The starting design is a 74-residue minibinder that lays two helices against a mostly helical face of ClpS, the ATP-dependent Clp protease adapter protein from a Planctomycetota bacterium.

Target sequence: MTSDDPPTTDPSREEERESSVALEEQLDHLWKVIVWNDPVNLMTYVVYVIQRLFGYSIEKATKMMLEIHNDGKSIVKITEREKGERYIASLHSFGLQATMEKER

Starting design: MTLREALEEYLRTRKEQMEAVAEYKAVRAKKNAGEGGDEEELERELERIMRKIAKYFQQQMELEELIRELIAQL

In silico complex, binder last:
């Protein structure tokens, strides 16, 4: 009974704090995969690559291509770091300009 | 379908697609500016144009495949 911590060791409060930290750490591991506009690439080619790499419908891939064309970029995937890195490498192998950044 | 006919159809389809992309951009600008009436109607119009553009992309991919096959027979 000699070295117990004072009220800051409330087990219920520690459990809530640990759960909140664990949730925030999970969210902190998400990354946006971003394809940037490149005037050299044909729009049809961009749609093809997006469909091939992500398996999206033609409508979803077309919407993303329109975002790239009109807004300069599109977030094509949100995923964990290692999978995002593999997507970036694949996008580069097809000649698209792509980067990734943390979701948060 | 001959190679020449496939190439002509590809070019026509590409022209129509580019016109649809320009239409999409114009409607999008109208929606963003708050012009053109009901926002829900403008969103439905954007979806309609997007689906038309997607059909042109599908057609272009099919024609590209056909053209590739016809060239390989030369």

Every structure and binding effect here is computed, not measured.

On the binder's second helix, F57 sits among target M43, T44, V47, T62 and M65. To one side, binder M50, I53 and A54 cover the target helix that carries I58, E59, T62 and L66. To the other, binder Q60 hydrogen-bonds to target T44, and binder M61 lies against target T44, V47, Y48 and I58. From the first helix, V21 meets target M43, Y24 meets target L66, and R28 forms a salt bridge with target D71. This design is the first incumbent, meaning the best so far, and every edit is made on the incumbent binder.

Problem: With R28→S, N32→K and M61→T, which way does binding move?

Solution: Downward, by prediction, so the incumbent stays. The design cannot be placed reliably on the target, which leaves only the old contacts to reason from. Serine cannot keep the salt bridge to target D71, and threonine offers less nonpolar surface than methionine to target V47 and Y48. Either loss may matter, whereas binder N32 has no stable contact to lose.

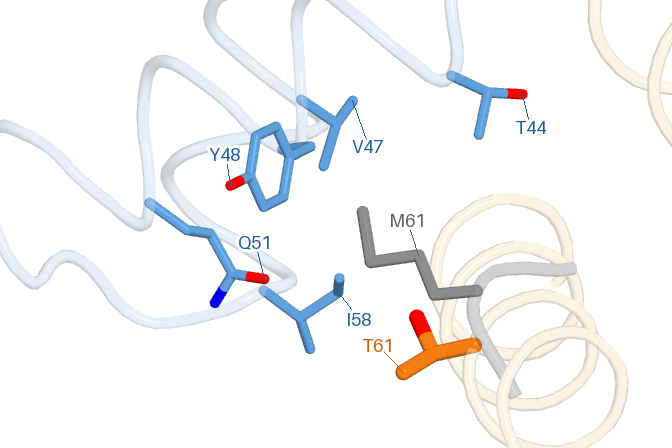
M61→T beside target T44, V47, Y48 and I58, with the old side chain gray, the new one orange and target residues blue. In every panel, a dashed line is a polar contact in that particular model; a bond that most other predictions lack is treated as absent in the text.

Problem: True or false: M18→N, Q60→E and E64→M make a weaker binder.

Solution: False. Predicted binding is far stronger, and this design becomes the incumbent. Binder E60 keeps the hydrogen bond to target T44 and now also rests against it; a carboxylate is a good acceptor for a threonine hydroxyl. Binder N18 just grazes target M43, while position 64 gives up a faint touch on T44. These small shifts do not fully explain so large a gain, and no edit can claim it alone.

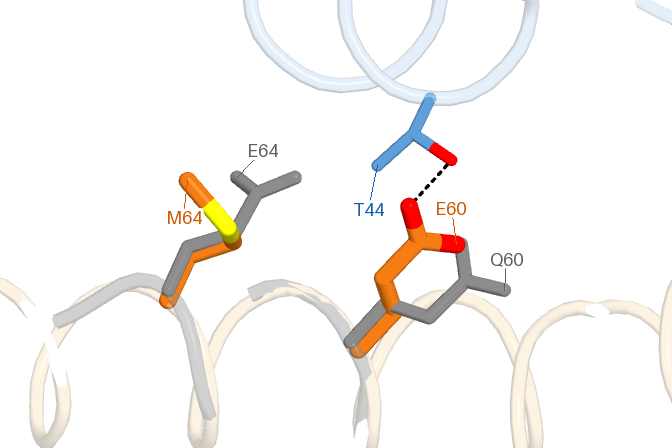
Q60→E and E64→M beside target T44.

Problem: After R28→T, K52→R and M61→I, how well does the design bind?

Solution: About as well as before, by prediction, so the edits are set aside. Binder T28 loses target N70 and the D71 salt bridge, I61 keeps only target Y48, and position 52 stays out of contact. Binder R14 gains target L42, while E60 fits less closely against target T44. The salt bridge appears dispensable here, unless another edit compensates for it.

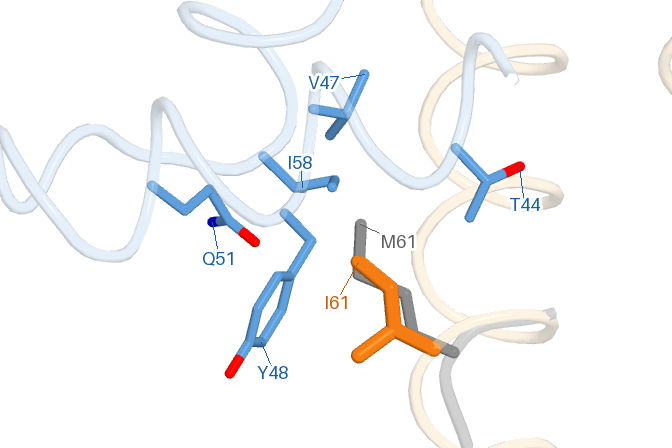
M61→I beside target T44, V47, Y48 and I58.

Problem: Do V21→I and M61→I confer improved recognition of the target?

Solution: Yes, modelled recognition improves, and both edits are carried forward. Binder I21 meets target M43 as valine does, with an extra carbon to bury. Binder I61 again narrows its contacts to target Y48, and F57 gains target I58. A snugger hydrophobic fit is a plausible reason, though the credit cannot be divided between the edits.

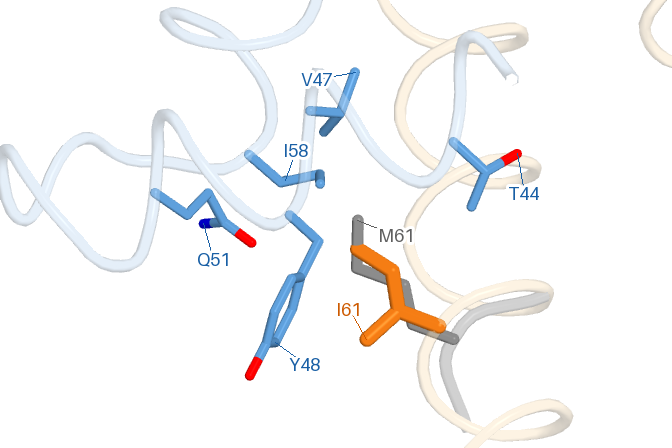
M61→I with target T44, V47, Y48, Q51 and I58.

Problem: Can I order Y10→F, E43→Q and M50→L without worrying about losing binding?

Solution: By prediction, yes: binding holds steady, and the incumbent stays. Binder L50 keeps target T62 but exchanges E59 and L66 for K63, while binder I21 picks up L66, perhaps evening the trade. Binder F10 only brushes target T44, and binder position 43 has no steady partner in either form.

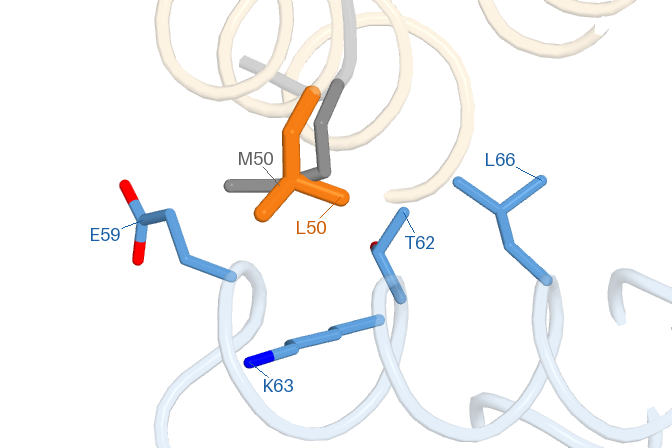
M50→L beside target E59, T62, K63 and L66.

Problem: With just Y10→F and M50→L, in which direction does binding change?

Solution: In neither, as computed, and the incumbent remains. Binder L50 and I21 make the same exchange of contacts, and F10 has no lasting hold on the target. Comparison with the previous design isolates E43→Q, which appears to contribute little.

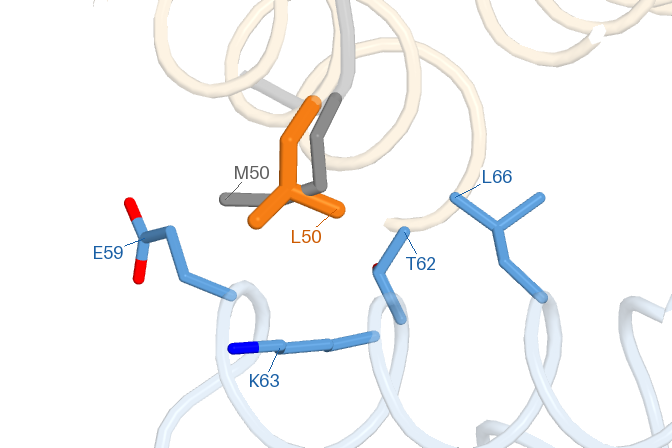
M50→L with target E59, T62, K63 and L66.

Problem: True or false: R14→E, I53→T and I61→V weaken binding.

Solution: True, predicted binding is weaker, and the edits are dropped. Binder T53 keeps target T62 but loses L66, as might be expected of a smaller, more polar side chain. Binder V61 still meets target Y48 with less bulk, and E14 loses the arginine's light touch on target L42 and T44. Thinner hydrophobic coverage is a likely cause.

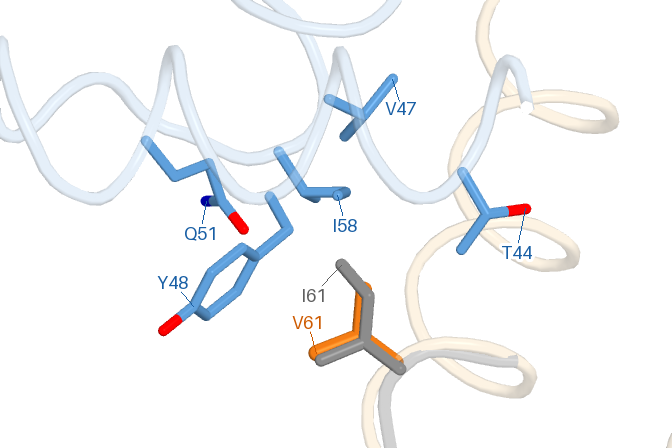
I61→V beside target T44, V47, Y48 and I58.

Problem: How well does the design bind after T13→V, I21→V and I61→F?

Solution: Less well, by prediction, so the incumbent stands. Binder V21 still meets target M43, and position 13 remains out of contact. Binder F61 reaches target T44, V47 and I58 as well as Y48, so touching more residues is no guarantee of a gain. The ring may crowd this spot, or the smaller side chain at 21 may be the cost; the contacts do not decide it.

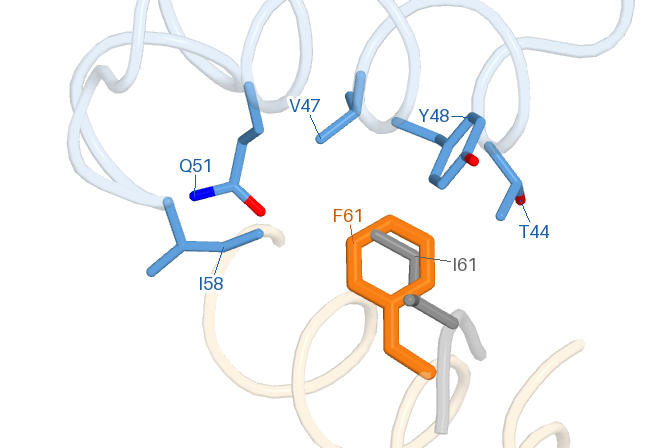
I61→F beside target T44, V47, Y48 and I58.

Problem: Do I21→V, R28→L and A54→V improve recognition?

Solution: No, computed recognition is far worse, and the design is discarded. No dependable binding arrangement emerges. In the incumbent, the methyl group of A54 nestles among target I58, E59 and T62, where a branched valine could push the helices apart. That is only a suspicion, since the design also shrinks position 21 and removes the salt bridge to target D71.

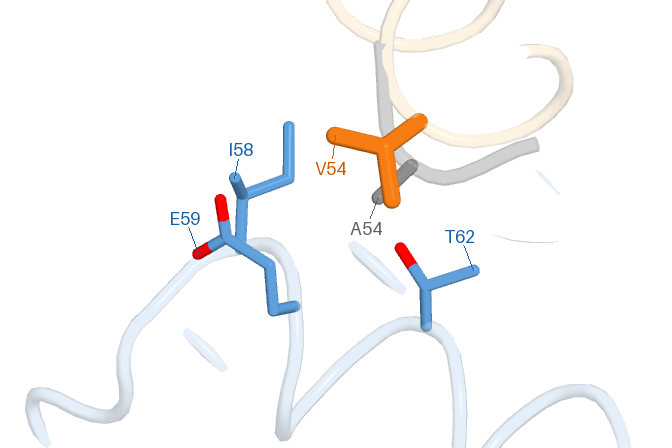
A54→V beside target I58, E59 and T62.

Problem: Can I order Y10→E, R51→T and I53→M and expect to keep binding?

Solution: No, binding is predicted to drop sharply, and the incumbent stays. Binder M53 holds target L66 but loses T62, and positions 10 and 51 lose their glancing contacts. Although binder Q58 gains target I58, M50 leaves target E59 and E60 loses its hydrogen bond to target T44. Losses so spread out suggest that the second helix sits differently.

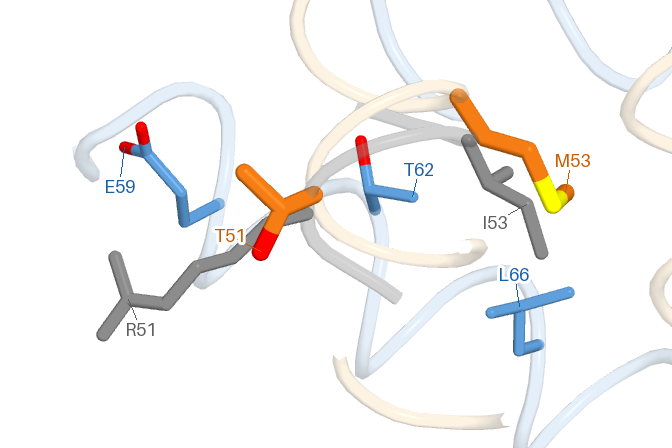
I53→M and R51→T beside target E59, T62 and L66.

Problem: For A54→N with E60→S, what is the direction of any change in binding?

Solution: Steeply downward in the prediction, and neither edit is kept. The design finds no trustworthy position on the target. Asparagine brings bulk and polarity to the alanine's close seat against target I58, E59 and T62, while serine may be too short to reach target T44. Both enlargements of binder A54 accompany large losses, consistent with limited room, though neither is tested alone.

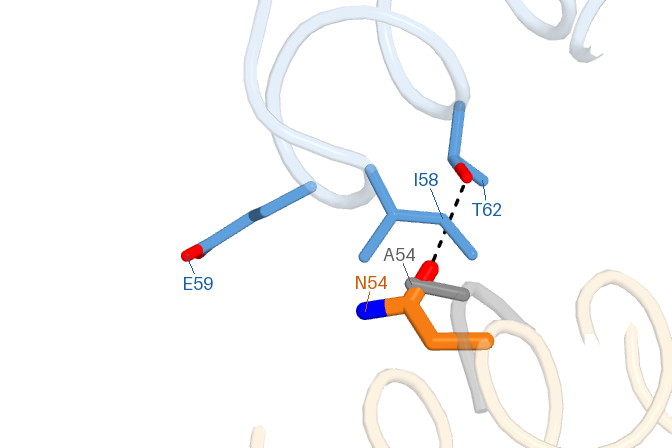
A54→N beside target I58, E59 and T62.

Problem: True or false: Q17→H, Q58→F and I61→F give a weaker binder.

Solution: True, it is predicted to be far weaker, and the incumbent holds. The new design's placement is too uncertain to assign contacts. In the incumbent, Q17 skims target T44, Q58 skims target Q51 and I58, and I61 leans on target Y48. Rings at 58 and 61, about a helical turn apart, may be more than this surface can accommodate.

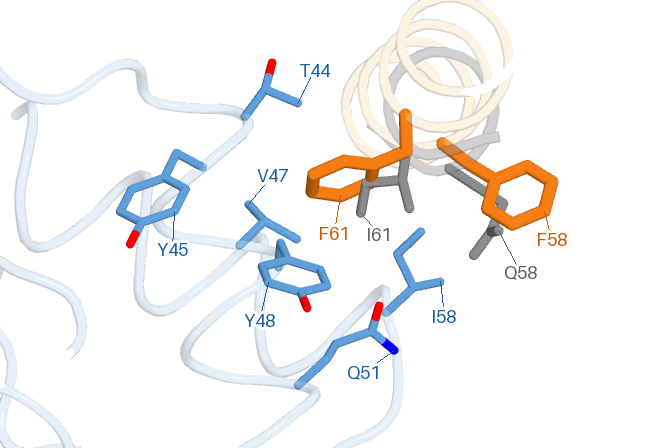
I61→F and Q58→F beside target T44, V47, Y48, Q51 and I58.

Problem: After R28→K, M50→H and R51→D, how well does the design bind?

Solution: It is expected to bind less well, and the edits are left behind. Binder K28 keeps the positive charge but not the contacts with target N70 and D71. Binder H50 hydrogen-bonds to the backbone of target E59 and gains K63, yet loses L66, while binder A54 loses target I58 and E59. Binder D51 also puts a negative charge near target E59. Lost packing and repulsion may outweigh the new hydrogen bond.

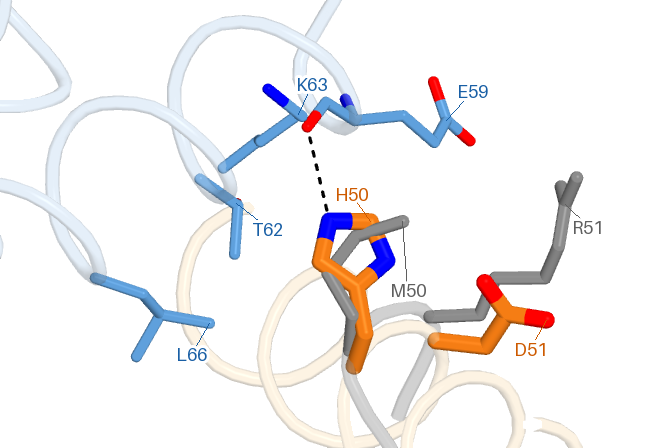
M50→H and R51→D beside target E59, T62, K63 and L66.

Problem: Is the target better recognized with E60→D, I61→T and M64→V?

Solution: No, modelled recognition worsens greatly, so the incumbent remains. Binder D60 preserves the hydrogen bond to target T44, and V64 loses only a faint contact. Binder T61, however, gives up target Y48 and merely grazes T44, while F57 loses target I58. Both designs with threonine at 61 fare poorly, which suggests a need for nonpolar bulk there.

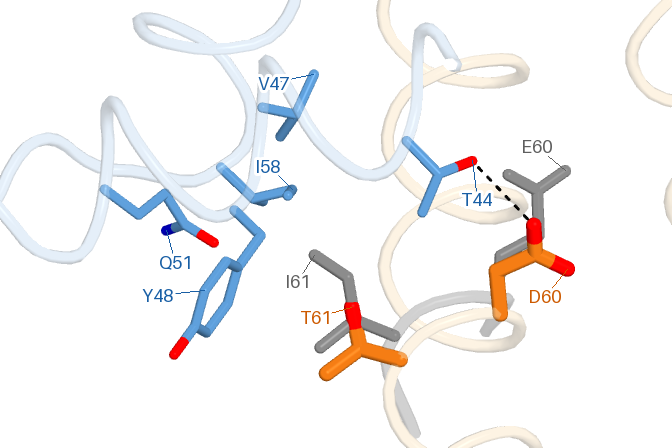
I61→T and E60→D beside target T44, V47, Y48 and I58.

Problem: Can I order Y10→R, N18→L and Y24→R without risking binding?

Solution: No, a large loss is predicted, and the design is set aside. It has no reliable bound structure. Binder Y24 ordinarily covers target L66, and Y10 lies at the edge of target L42 and T44, while N18 has no steady partner. Replacing aromatic rings with charged groups beside those leucines is plausibly costly.

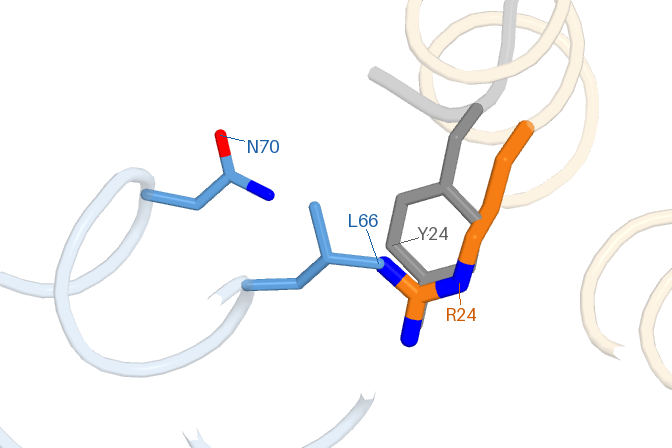
Y24→R beside target L66 and N70.

Problem: Which way does binding go with I21→M and M50→V?

Solution: Downward, as computed, and the incumbent stays. Binder M21 extends beyond target M43 to L66 and H69. The short V50, though, only skims target E59, T62 and L66, and binder F57 loses target I58. The added reach on the first helix apparently fails to repay looser packing on the second.

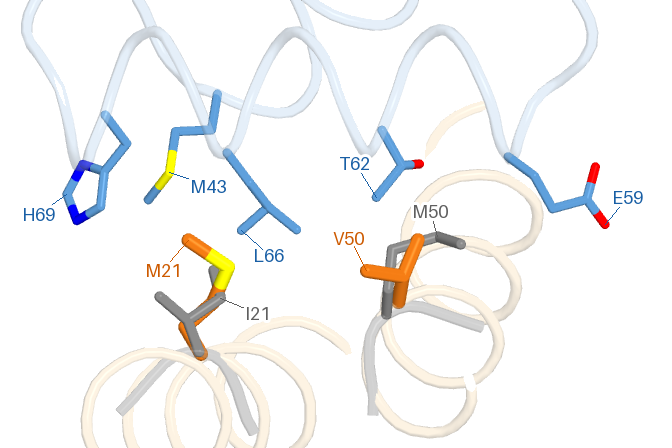
I21→M and M50→V beside target M43, E59, T62, L66 and H69.

Problem: True or false: R28→W and F57→H reduce binding.

Solution: True, and the predicted reduction is large, so neither edit is kept. Binder W28 still meets target N70 and D71, with a hydrogen bond replacing the salt bridge. Binder H57 loses target M43, T62 and M65, and I61 loses target Y48. The smaller, polar ring in this hydrophobic centre is the likelier cause, given that an earlier design tolerates losing the salt bridge.

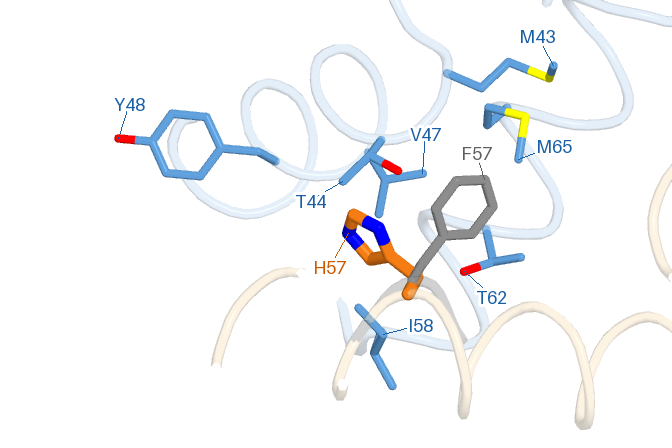
F57→H among target M43, T44, V47, I58, T62 and M65.

Problem: With Y10→F, Q17→N and K30→L, how well does the design bind?

Solution: Better than before, by prediction, and it becomes the incumbent. Binder F10 settles against target L42 and T44, which tyrosine only brushes, perhaps because there is no longer a hydroxyl to bury. Binder I21 gains target L66, Q58 gains target I58 as F57 releases it, and I61 gains target V47. Neither binder N17 nor L30 holds the target steadily, but they may help indirectly, since Y10→F brings no gain in the earlier designs with M50→L.

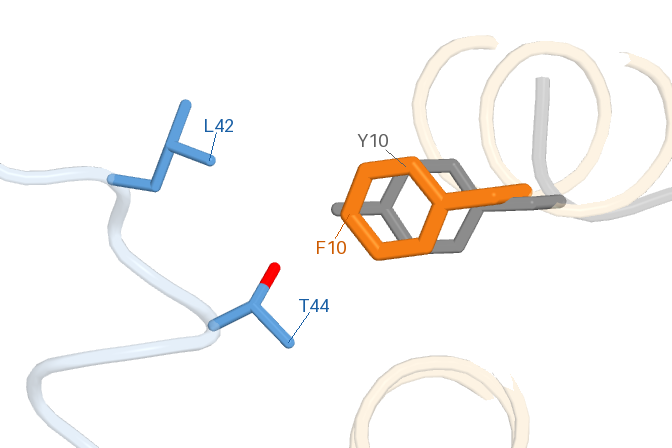
Y10→F beside target L42 and T44.

Problem: Do L7→I and M50→L confer better recognition?

Solution: No, predicted recognition is essentially unchanged, and the incumbent stays. Binder position 7 has no stable target contact either way. Binder L50 keeps target T62 and K63 while letting go of E59 and L66, so leucine again looks like an adequate substitute for methionine.

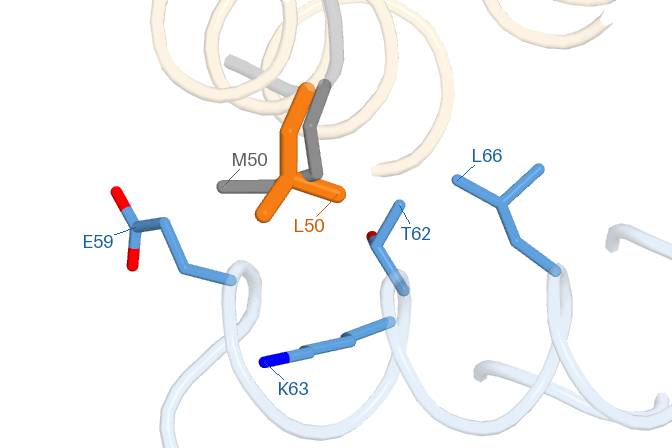
M50→L next to target E59, T62, K63 and L66.

The best design overall carries Y10→F, Q17→N, M18→N, V21→I, K30→L, Q60→E, M61→I and E64→M. It is predicted to bind far better than the start, and its interface is modelled with confidence.

Final design: MTLREALEEFLRTRKENNEAIAEYKAVRALKNAGEGGDEEELERELERIMRKIAKYFQQEIELMELIRELIAQL

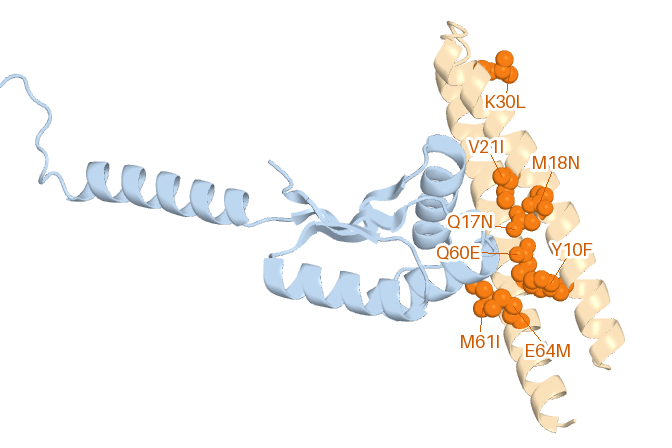
The whole final complex, with the target pale blue, the binder pale orange and side chains that differ from the start as orange spheres.

What does this target want from a binder? Because the edits come in groups, the preferences at single positions are inferences. The predictions favor a hydrophobic stripe on the binder's second helix, centred on phenylalanine at 57 against target M43, T44, V47, T62 and M65. Along that stripe they favor a small alanine at 54, isoleucine at 53 spanning target T62 and L66, methionine or leucine at 50, and a medium-sized nonpolar residue such as isoleucine at 61 against target V47 and Y48. Glutamate at 60 supplies a hydrogen bond to target T44.

On the first helix, the predictions favor phenylalanine at 10 by target L42, isoleucine at 21 between target M43 and L66, and tyrosine at 24 over L66. Arginine at 28 pairs with target D71, although one design manages without it.

The binder changes to avoid, going by the predicted losses, are extra bulk at 54, histidine at 57, threonine, valine or phenylalanine at 61, valine or histidine at 50, threonine or methionine at 53, a charge at 10, and arginine at 24. Across this surface, matching the size and polarity of each side chain to its place appears to matter more than reaching additional target residues.